Editing a minibinder against a DsrE/DsrF-like protein

The target is a DsrE/DsrF-like family protein from Bacillota: MKVIYHIDETDRWPLVLGNVKNMNAYYKEAKENCMIEVLANSAAVEGYALSSPEHETAMKTLSEEGIRFAACGNALKGTGLTKADIFDFVTVVPAGVVELAERQAEGYAYIRP

The starting design is a 63-residue helical minibinder: MTAAELRRLIEHFIEINRIAIAEMEDPKEAEAMREYAEETLEFMRGQLEALEEAEAAEAESSS

In silico complex, binder last:
Amino acid sequence: MKVIYHIDETDRWPLVLGNVKNMNAYYKEAKENCMIEVLANSAAVEGYALSSPEHETAMKTLSEEGIRFAACGNALKGTGLTKADIFDFVTVVPAGVVELAERQAEGYAYIRP
Amino acid sequence: MTAAELRRLIEHFIEINRIAIAEMEDPKEAEAMREYAEETLEFMRGQLEALEEAEAAEAESSS
Repeated sequence: MKVIYHIDETDRWPLVLGNVKNMNAYYKEAKENCMIEVLANSAAVEGYALSSPEHETAMKTLSEEGIRFAACGNALKGTGLTKADIFDFVTVVPAGVVELAERQAEGYAYIRP
Repeated sequence: MTAAELRRLIEHFIEINRIAIAEMEDPKEAEAMREYAEETLEFMRGQLEALEEAEAAEAESSS
């Protein structure tokens, strides 16, 4: 199973991270592969900022378990953030919509909050 | 992604969220997660319907 979560509102991070954590645990218990990516667009990229670290531990733990966290580069520019301003495990992709399209072409299911 | 895979994901998503919501102690957080899950399911079921129609059409044309 391959899944991409799309978040574009900062206040949705607790719901998305909780859901991702539970999805990951479910598939690990079932002994099935599940590749999970979380892509942040718009204001939601602020959840990756070093200045807003409330989710850092949860994201880091999930990242160590194989969850990919991605930030739209255009959204980072729009919020005044650079790669140096966000958690080091976060991948910057040039355009979030391209990332979504490419992952779906690879067979990812799209989960849009 | 195939319709069968999406259908299976929807079933798992329902179960995952049912369990998670039942374990939440804060009723405000449980309601928020329930609303999130319901919105997501509506979207995923719409995608499933479209994918099932497309696969049925492709299978008939290719056979």

The site on the target takes in helical residues R12, P14, L15, V16, G18, N19, N22, M23, Y26 and Y27, strand residues M1, V3, Y5, A109, Y110 and I111, and loop residues E32, G107, Y108 and R112. Every structure and outcome here is computed, and nothing has been measured.

Each round edits the binder and compares the result with the best design so far, called the reference. The first reference is the starting design, which has no reliable predicted placement on the target.

What happens with F13→Y and I16→L, both in the binder's first helix? The pair ranks worse. One edit adds a hydroxyl to an aromatic ring and the other moves a branch in a greasy side chain. Neither design settles convincingly on the target, so there are no contacts to explain the difference, and both edits are dropped.

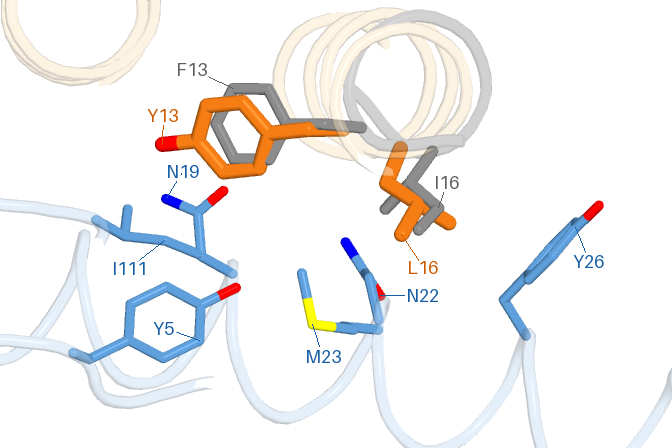
F13→Y and I16→L near target N19, N22, M23 and Y26, with old side chains in gray, new ones in orange and target residues in blue. Dashes in these pictures mark polar contacts in a single prediction; the description keeps to bonds found in a majority of the models.

How about I16→N together with Y36→F in the second helix? The predicted effect is negative. The first helix trades a hydrocarbon for an amide, while the second loses a hydroxyl. The binding mode remains uncertain and neither edit can be singled out, so the starting design stays.

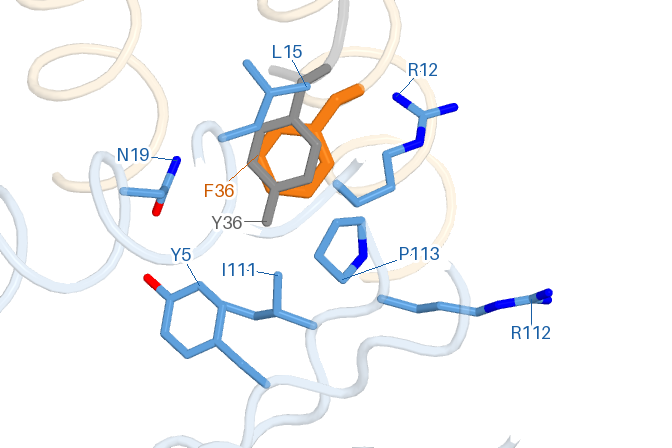
Y36→F with target R12, L15, N19 and I111.

What do L9→F and H12→E do in the first helix? Together they rank far better, and the binder now has a well-defined position. Its F9 lies against target M1, V3, M23, A109 and I111, a hydrophobic patch that plausibly suits a broad ring. Its E12 rests on target Y27 and hydrogen bonds to it, though it also sits near the like charge of target E32. This round cannot divide the credit, and both edits enter the reference.

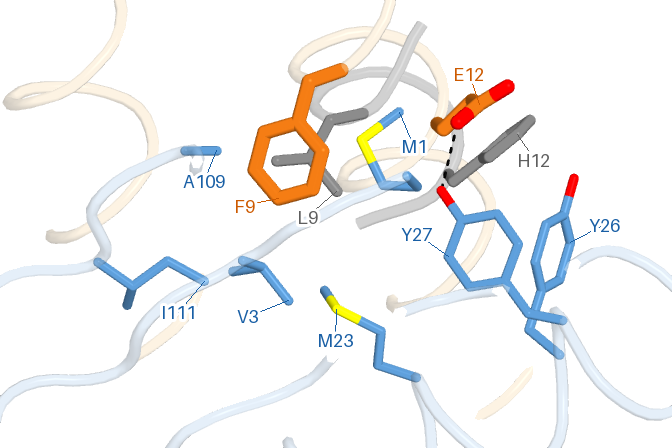
L9→F and H12→E among target M1, V3, M23, Y27, A109 and I111.

Next, how does T40→I fare in the second helix? It is predicted to be beneficial and is carried forward. Both side chains touch target I111, but isoleucine replaces the hydroxyl with hydrocarbon, probably a closer match for that nonpolar neighbor. Elsewhere, binder Y36 picks up target V16, while binder F13 loses touch with I111.

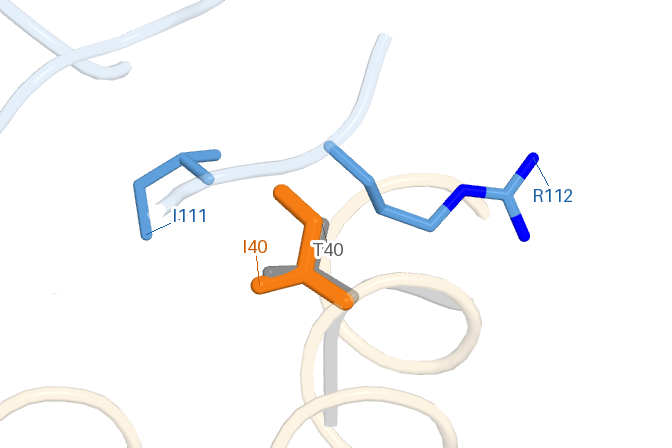
T40→I beside target I111 and R112.

Does E12→Q make a difference? The edit is predicted to be neutral, and the reference keeps E12. Glutamine preserves the packing and hydrogen bond with target Y27 while removing the like-charge pairing with target E32. This suggests that the nearby charge costs little, and that the binder does not need an acid to engage Y27.

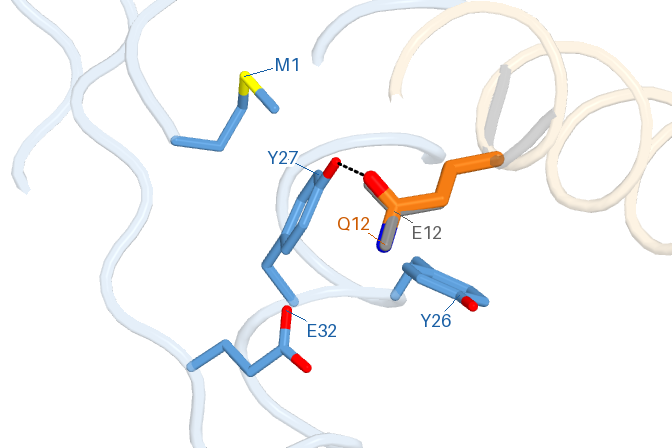
E12→Q with target Y26, Y27 and E32.

What about A32→F in the binder's second helix? The predicted effect is strongly negative. Alanine only grazes target L15, and the much larger phenylalanine does no more, although binder F13 regains target I111. The ring buys no real packing of its own, but the contacts do not explain so large a drop. A32 stays.

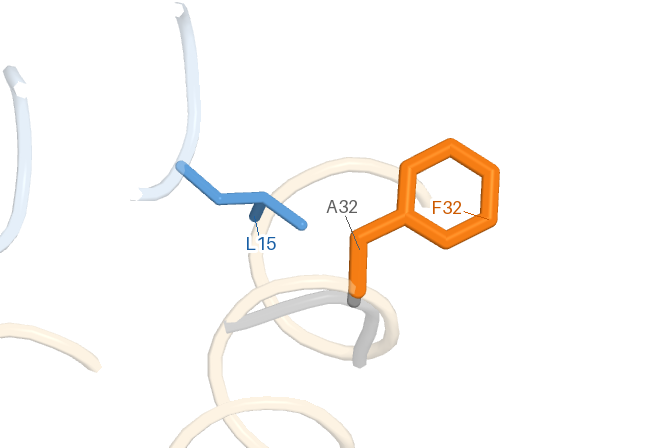
A32→F next to target L15.

And I40→M? It ranks about the same, so isoleucine remains. The longer, more flexible methionine keeps target I111 and also reaches R112. Binder F13 now meets target I111, and binder I16 meets target Y27. The added contacts bring no predicted gain, and either medium-sized hydrophobic residue appears to serve at position 40.

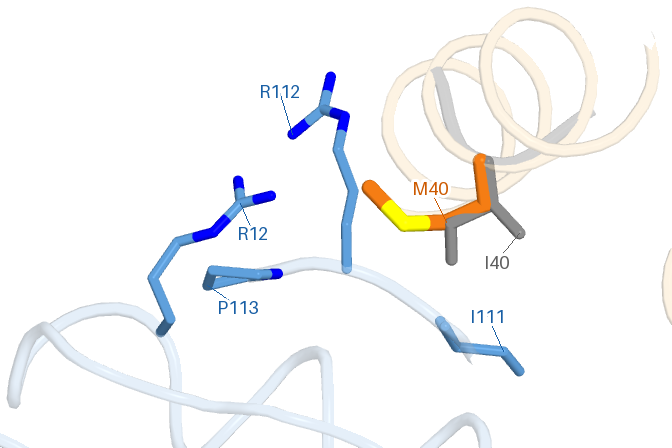
I40→M with target R12, I111, R112 and P113.

What is the effect of F9→L, which restores the starting residue? It is predicted to be strongly deleterious. Leucine still touches target M1 and V3 but lets go of M23, A109 and I111, and a new contact between binder F13 and target N19 does not compensate. This edit isolates position 9 and supports the idea that the ring matters because it spans the patch. F9 is retained.

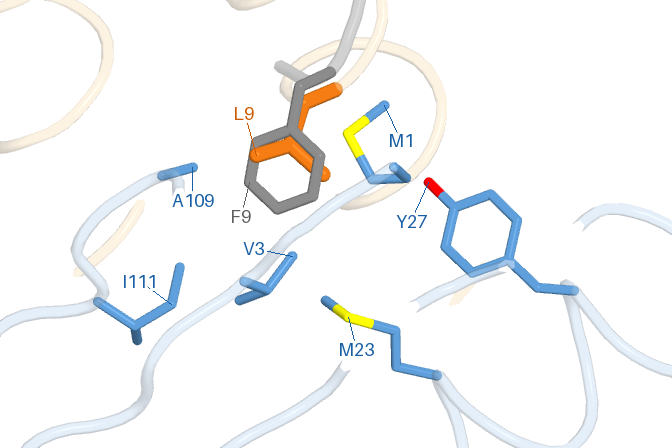
F9→L against target M1, V3, M23, A109 and I111.

How does the second helix respond to E39→Q? The design ranks far worse, and E39 stays. The glutamate forms a salt bridge with target R12, whereas glutamine, almost the same shape but uncharged, offers that arginine only a hydrogen bond. The charge itself therefore seems important here, unlike at binder position 12, where the same swap is neutral.

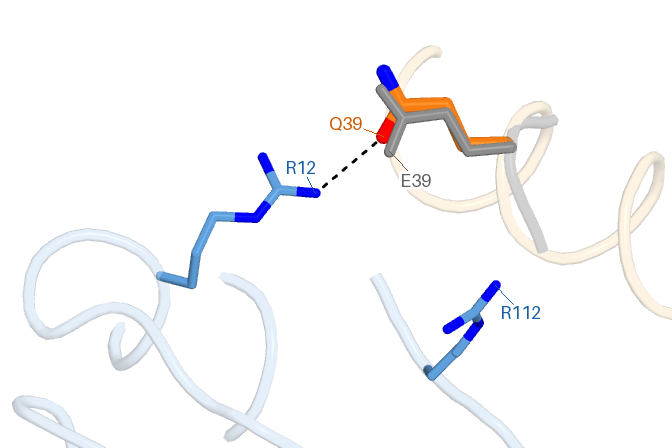
E39→Q with target R12 and R112.

What comes of Y36→L? The predicted effect is large and negative. Tyrosine lies across target R12, L15, V16 and N19. Of these, leucine keeps only L15, and it adds P113, while binder A32 and I40 gain packing on L15 and P113 respectively. A flat ring with a polar tip probably suits this mixed polar and greasy surface better than a short aliphatic group. The reference keeps Y36.

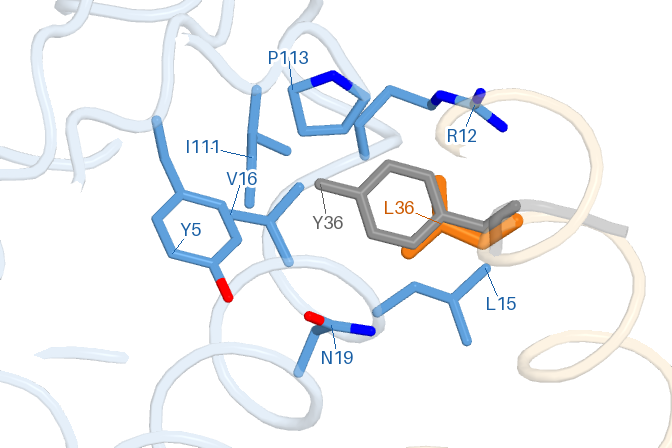
Y36→L among target R12, L15, V16, N19 and P113.

Where does I40→W lead? It ranks far worse and is discarded. Isoleucine sits against target I111, but with tryptophan the binder can no longer be placed with confidence. A position that accepts isoleucine and methionine may lack room for a rigid double ring, though there is no dependable structure to confirm a clash.

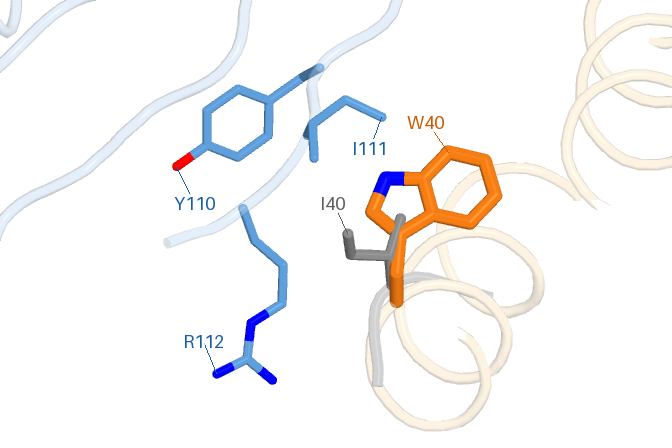
I40→W, laid onto the earlier design's pose, with target Y110, I111 and R112.

What if E39→Y and I40→F are made together? The combination is predicted to be strongly deleterious, and the binder's placement is again uncertain. Tyrosine cannot form the salt bridge with target R12, and phenylalanine brings a ring to the position that faced target I111. Earlier rounds make both edits suspect, but this one cannot separate them. Neither is kept.

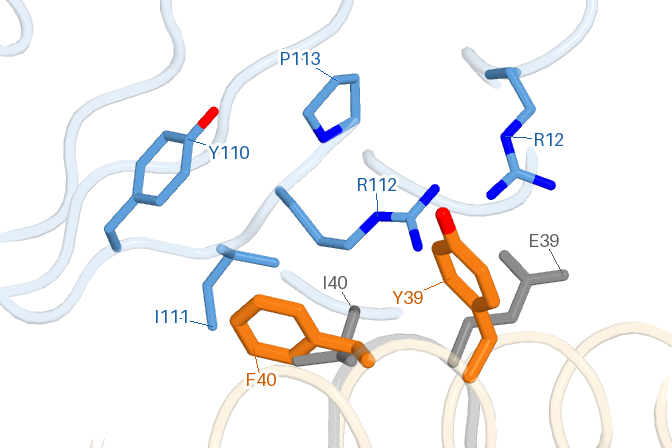
E39→Y and I40→F, laid onto the earlier design's pose, with target R12, Y110, I111 and R112.

How does E12→Q do alongside M33→F in the second helix? The pair ranks far worse and is set aside. Binder Q12 hydrogen bonds to target Y27 and E32 and leans on Y26 and Y27. At position 33, methionine touches target L15, G18 and N19, while phenylalanine misses G18. Since E12→Q alone is neutral, M33→F is the likelier cause, perhaps because a stiff ring follows the target helix less closely than a flexible chain.

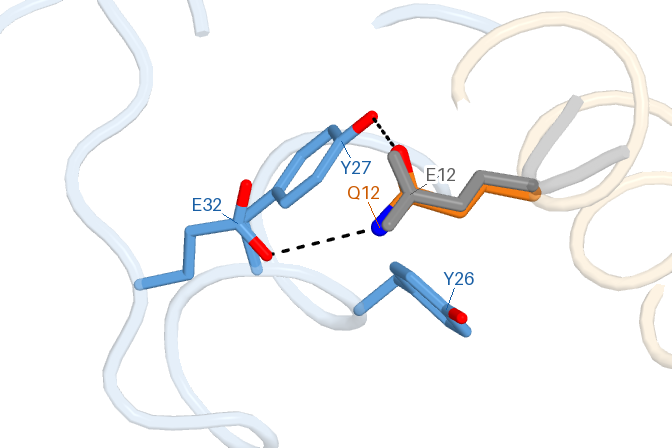
E12→Q with target Y26, Y27 and E32.

What does A20→G do in the first helix? The predicted effect is positive, and this design becomes the reference. Alanine presses on target N22, which glycine merely brushes. Meanwhile binder I16 gains target Y27, and binder Y36 gives up target V16. Glycine usually costs a helix some stability, but losing the methyl may let this one settle more comfortably against the target. The contacts alone do not establish that.

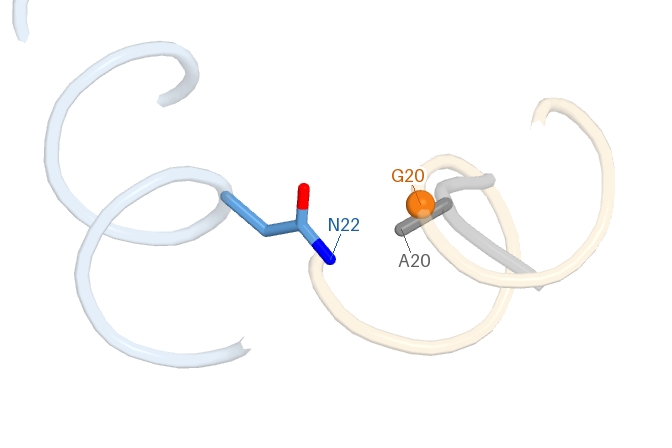
A20→G beside target N22.

What happens when E12→K is paired with I40→V? The design ranks far worse, so both edits are dropped. Lysine touches target Y26 but loses the hydrogen bond and packing with Y27, and it forms no salt bridge with target E32. The smaller valine still meets target I111. Binder I16 also loses Y27, while binder Y36 gains target P113. The lost hold on Y27 is a plausible cause, but valine may contribute too.

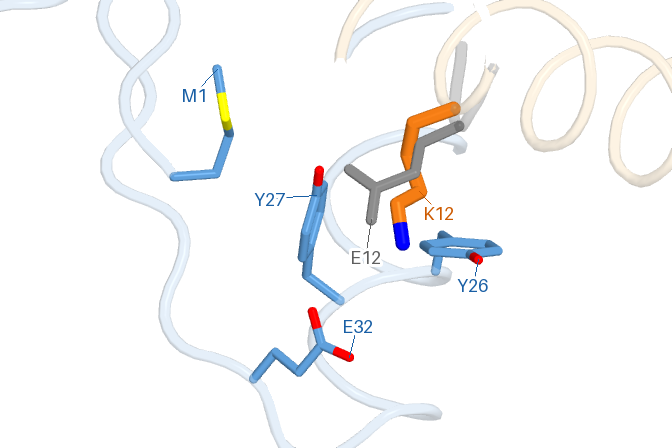
E12→K with target M1, Y26, Y27 and E32.

And what of Y36→W? It is predicted to be strongly deleterious, and tyrosine stays. Tryptophan keeps target L15 and N19 and adds Y5, V16 and P113, but leaves R12. The salt bridge from binder E39 to R12 disappears too, as does the contact between binder F43 and target R112. The larger ring seems to gain surface at its neighbors' expense. Both leucine and tryptophan lose R12, which suggests that tyrosine's fit against that arginine matters.

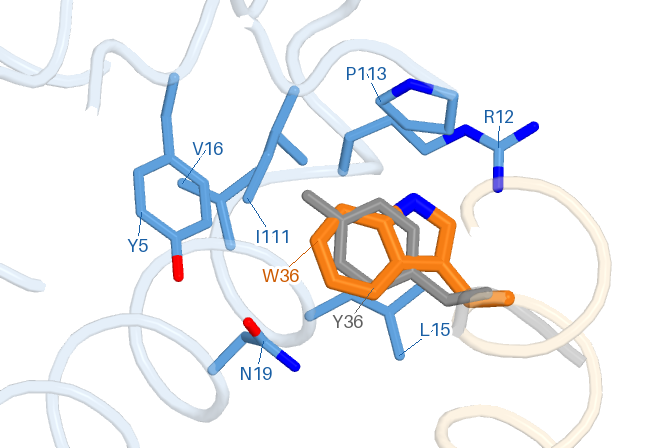
Y36→W among target Y5, R12, L15, V16, N19 and P113.

The best design overall carries L9→F, H12→E, A20→G and T40→I. It ranks far better than the start and has a confidently predicted interface.

Its sequence is: MTAAELRRFIEEFIEINRIGIAEMEDPKEAEAMREYAEEILEFMRGQLEALEEAEAAEAESSS

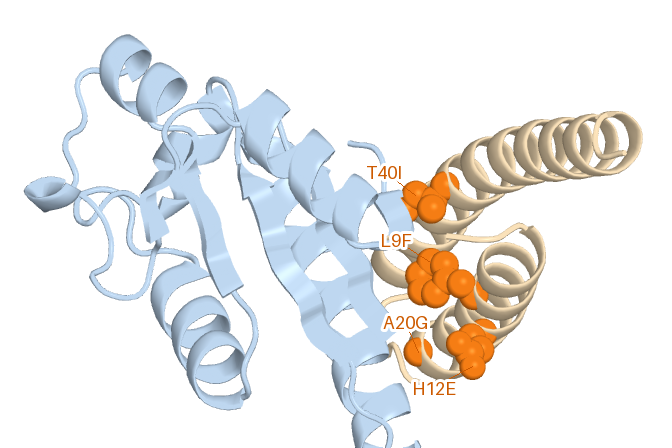
The final complex, with the target in pale blue, the binder in pale orange and the side chains that differ from the start as orange spheres.

So what does this target want? On the binder's first helix, the predictions favor phenylalanine at position 9, covering target M1, V3, M23, A109 and I111. They favor glutamate or glutamine at 12 to hydrogen bond with target Y27, and glycine over alanine at 20, opposite target N22. Binder F13 on target M23, I16 on N22, M23, Y26 and Y27, and N17 hydrogen bonding to N19 fill out this side, though none is tested alone.

On the second helix, they favor tyrosine at 36 across target R12, L15 and N19, a negative charge at 39 to pair with R12, and isoleucine or methionine at 40 against target I111. Binder M33, lying along target L15, G18 and N19, is probably best left flexible, and binder F43 adds packing on target Y110 and R112.

The predictions argue against shrinking F9 to leucine, neutralizing E39, swapping Y36 for leucine or tryptophan, and placing phenylalanine at 32 or tryptophan at 40. Lysine at 12, phenylalanine at 33, and valine or phenylalanine at 40 are doubtful, but appear only in paired edits. Throughout, extra bulk or extra contacts count for less in these models than covering the target's hydrophobic patch and keeping hold of its R12.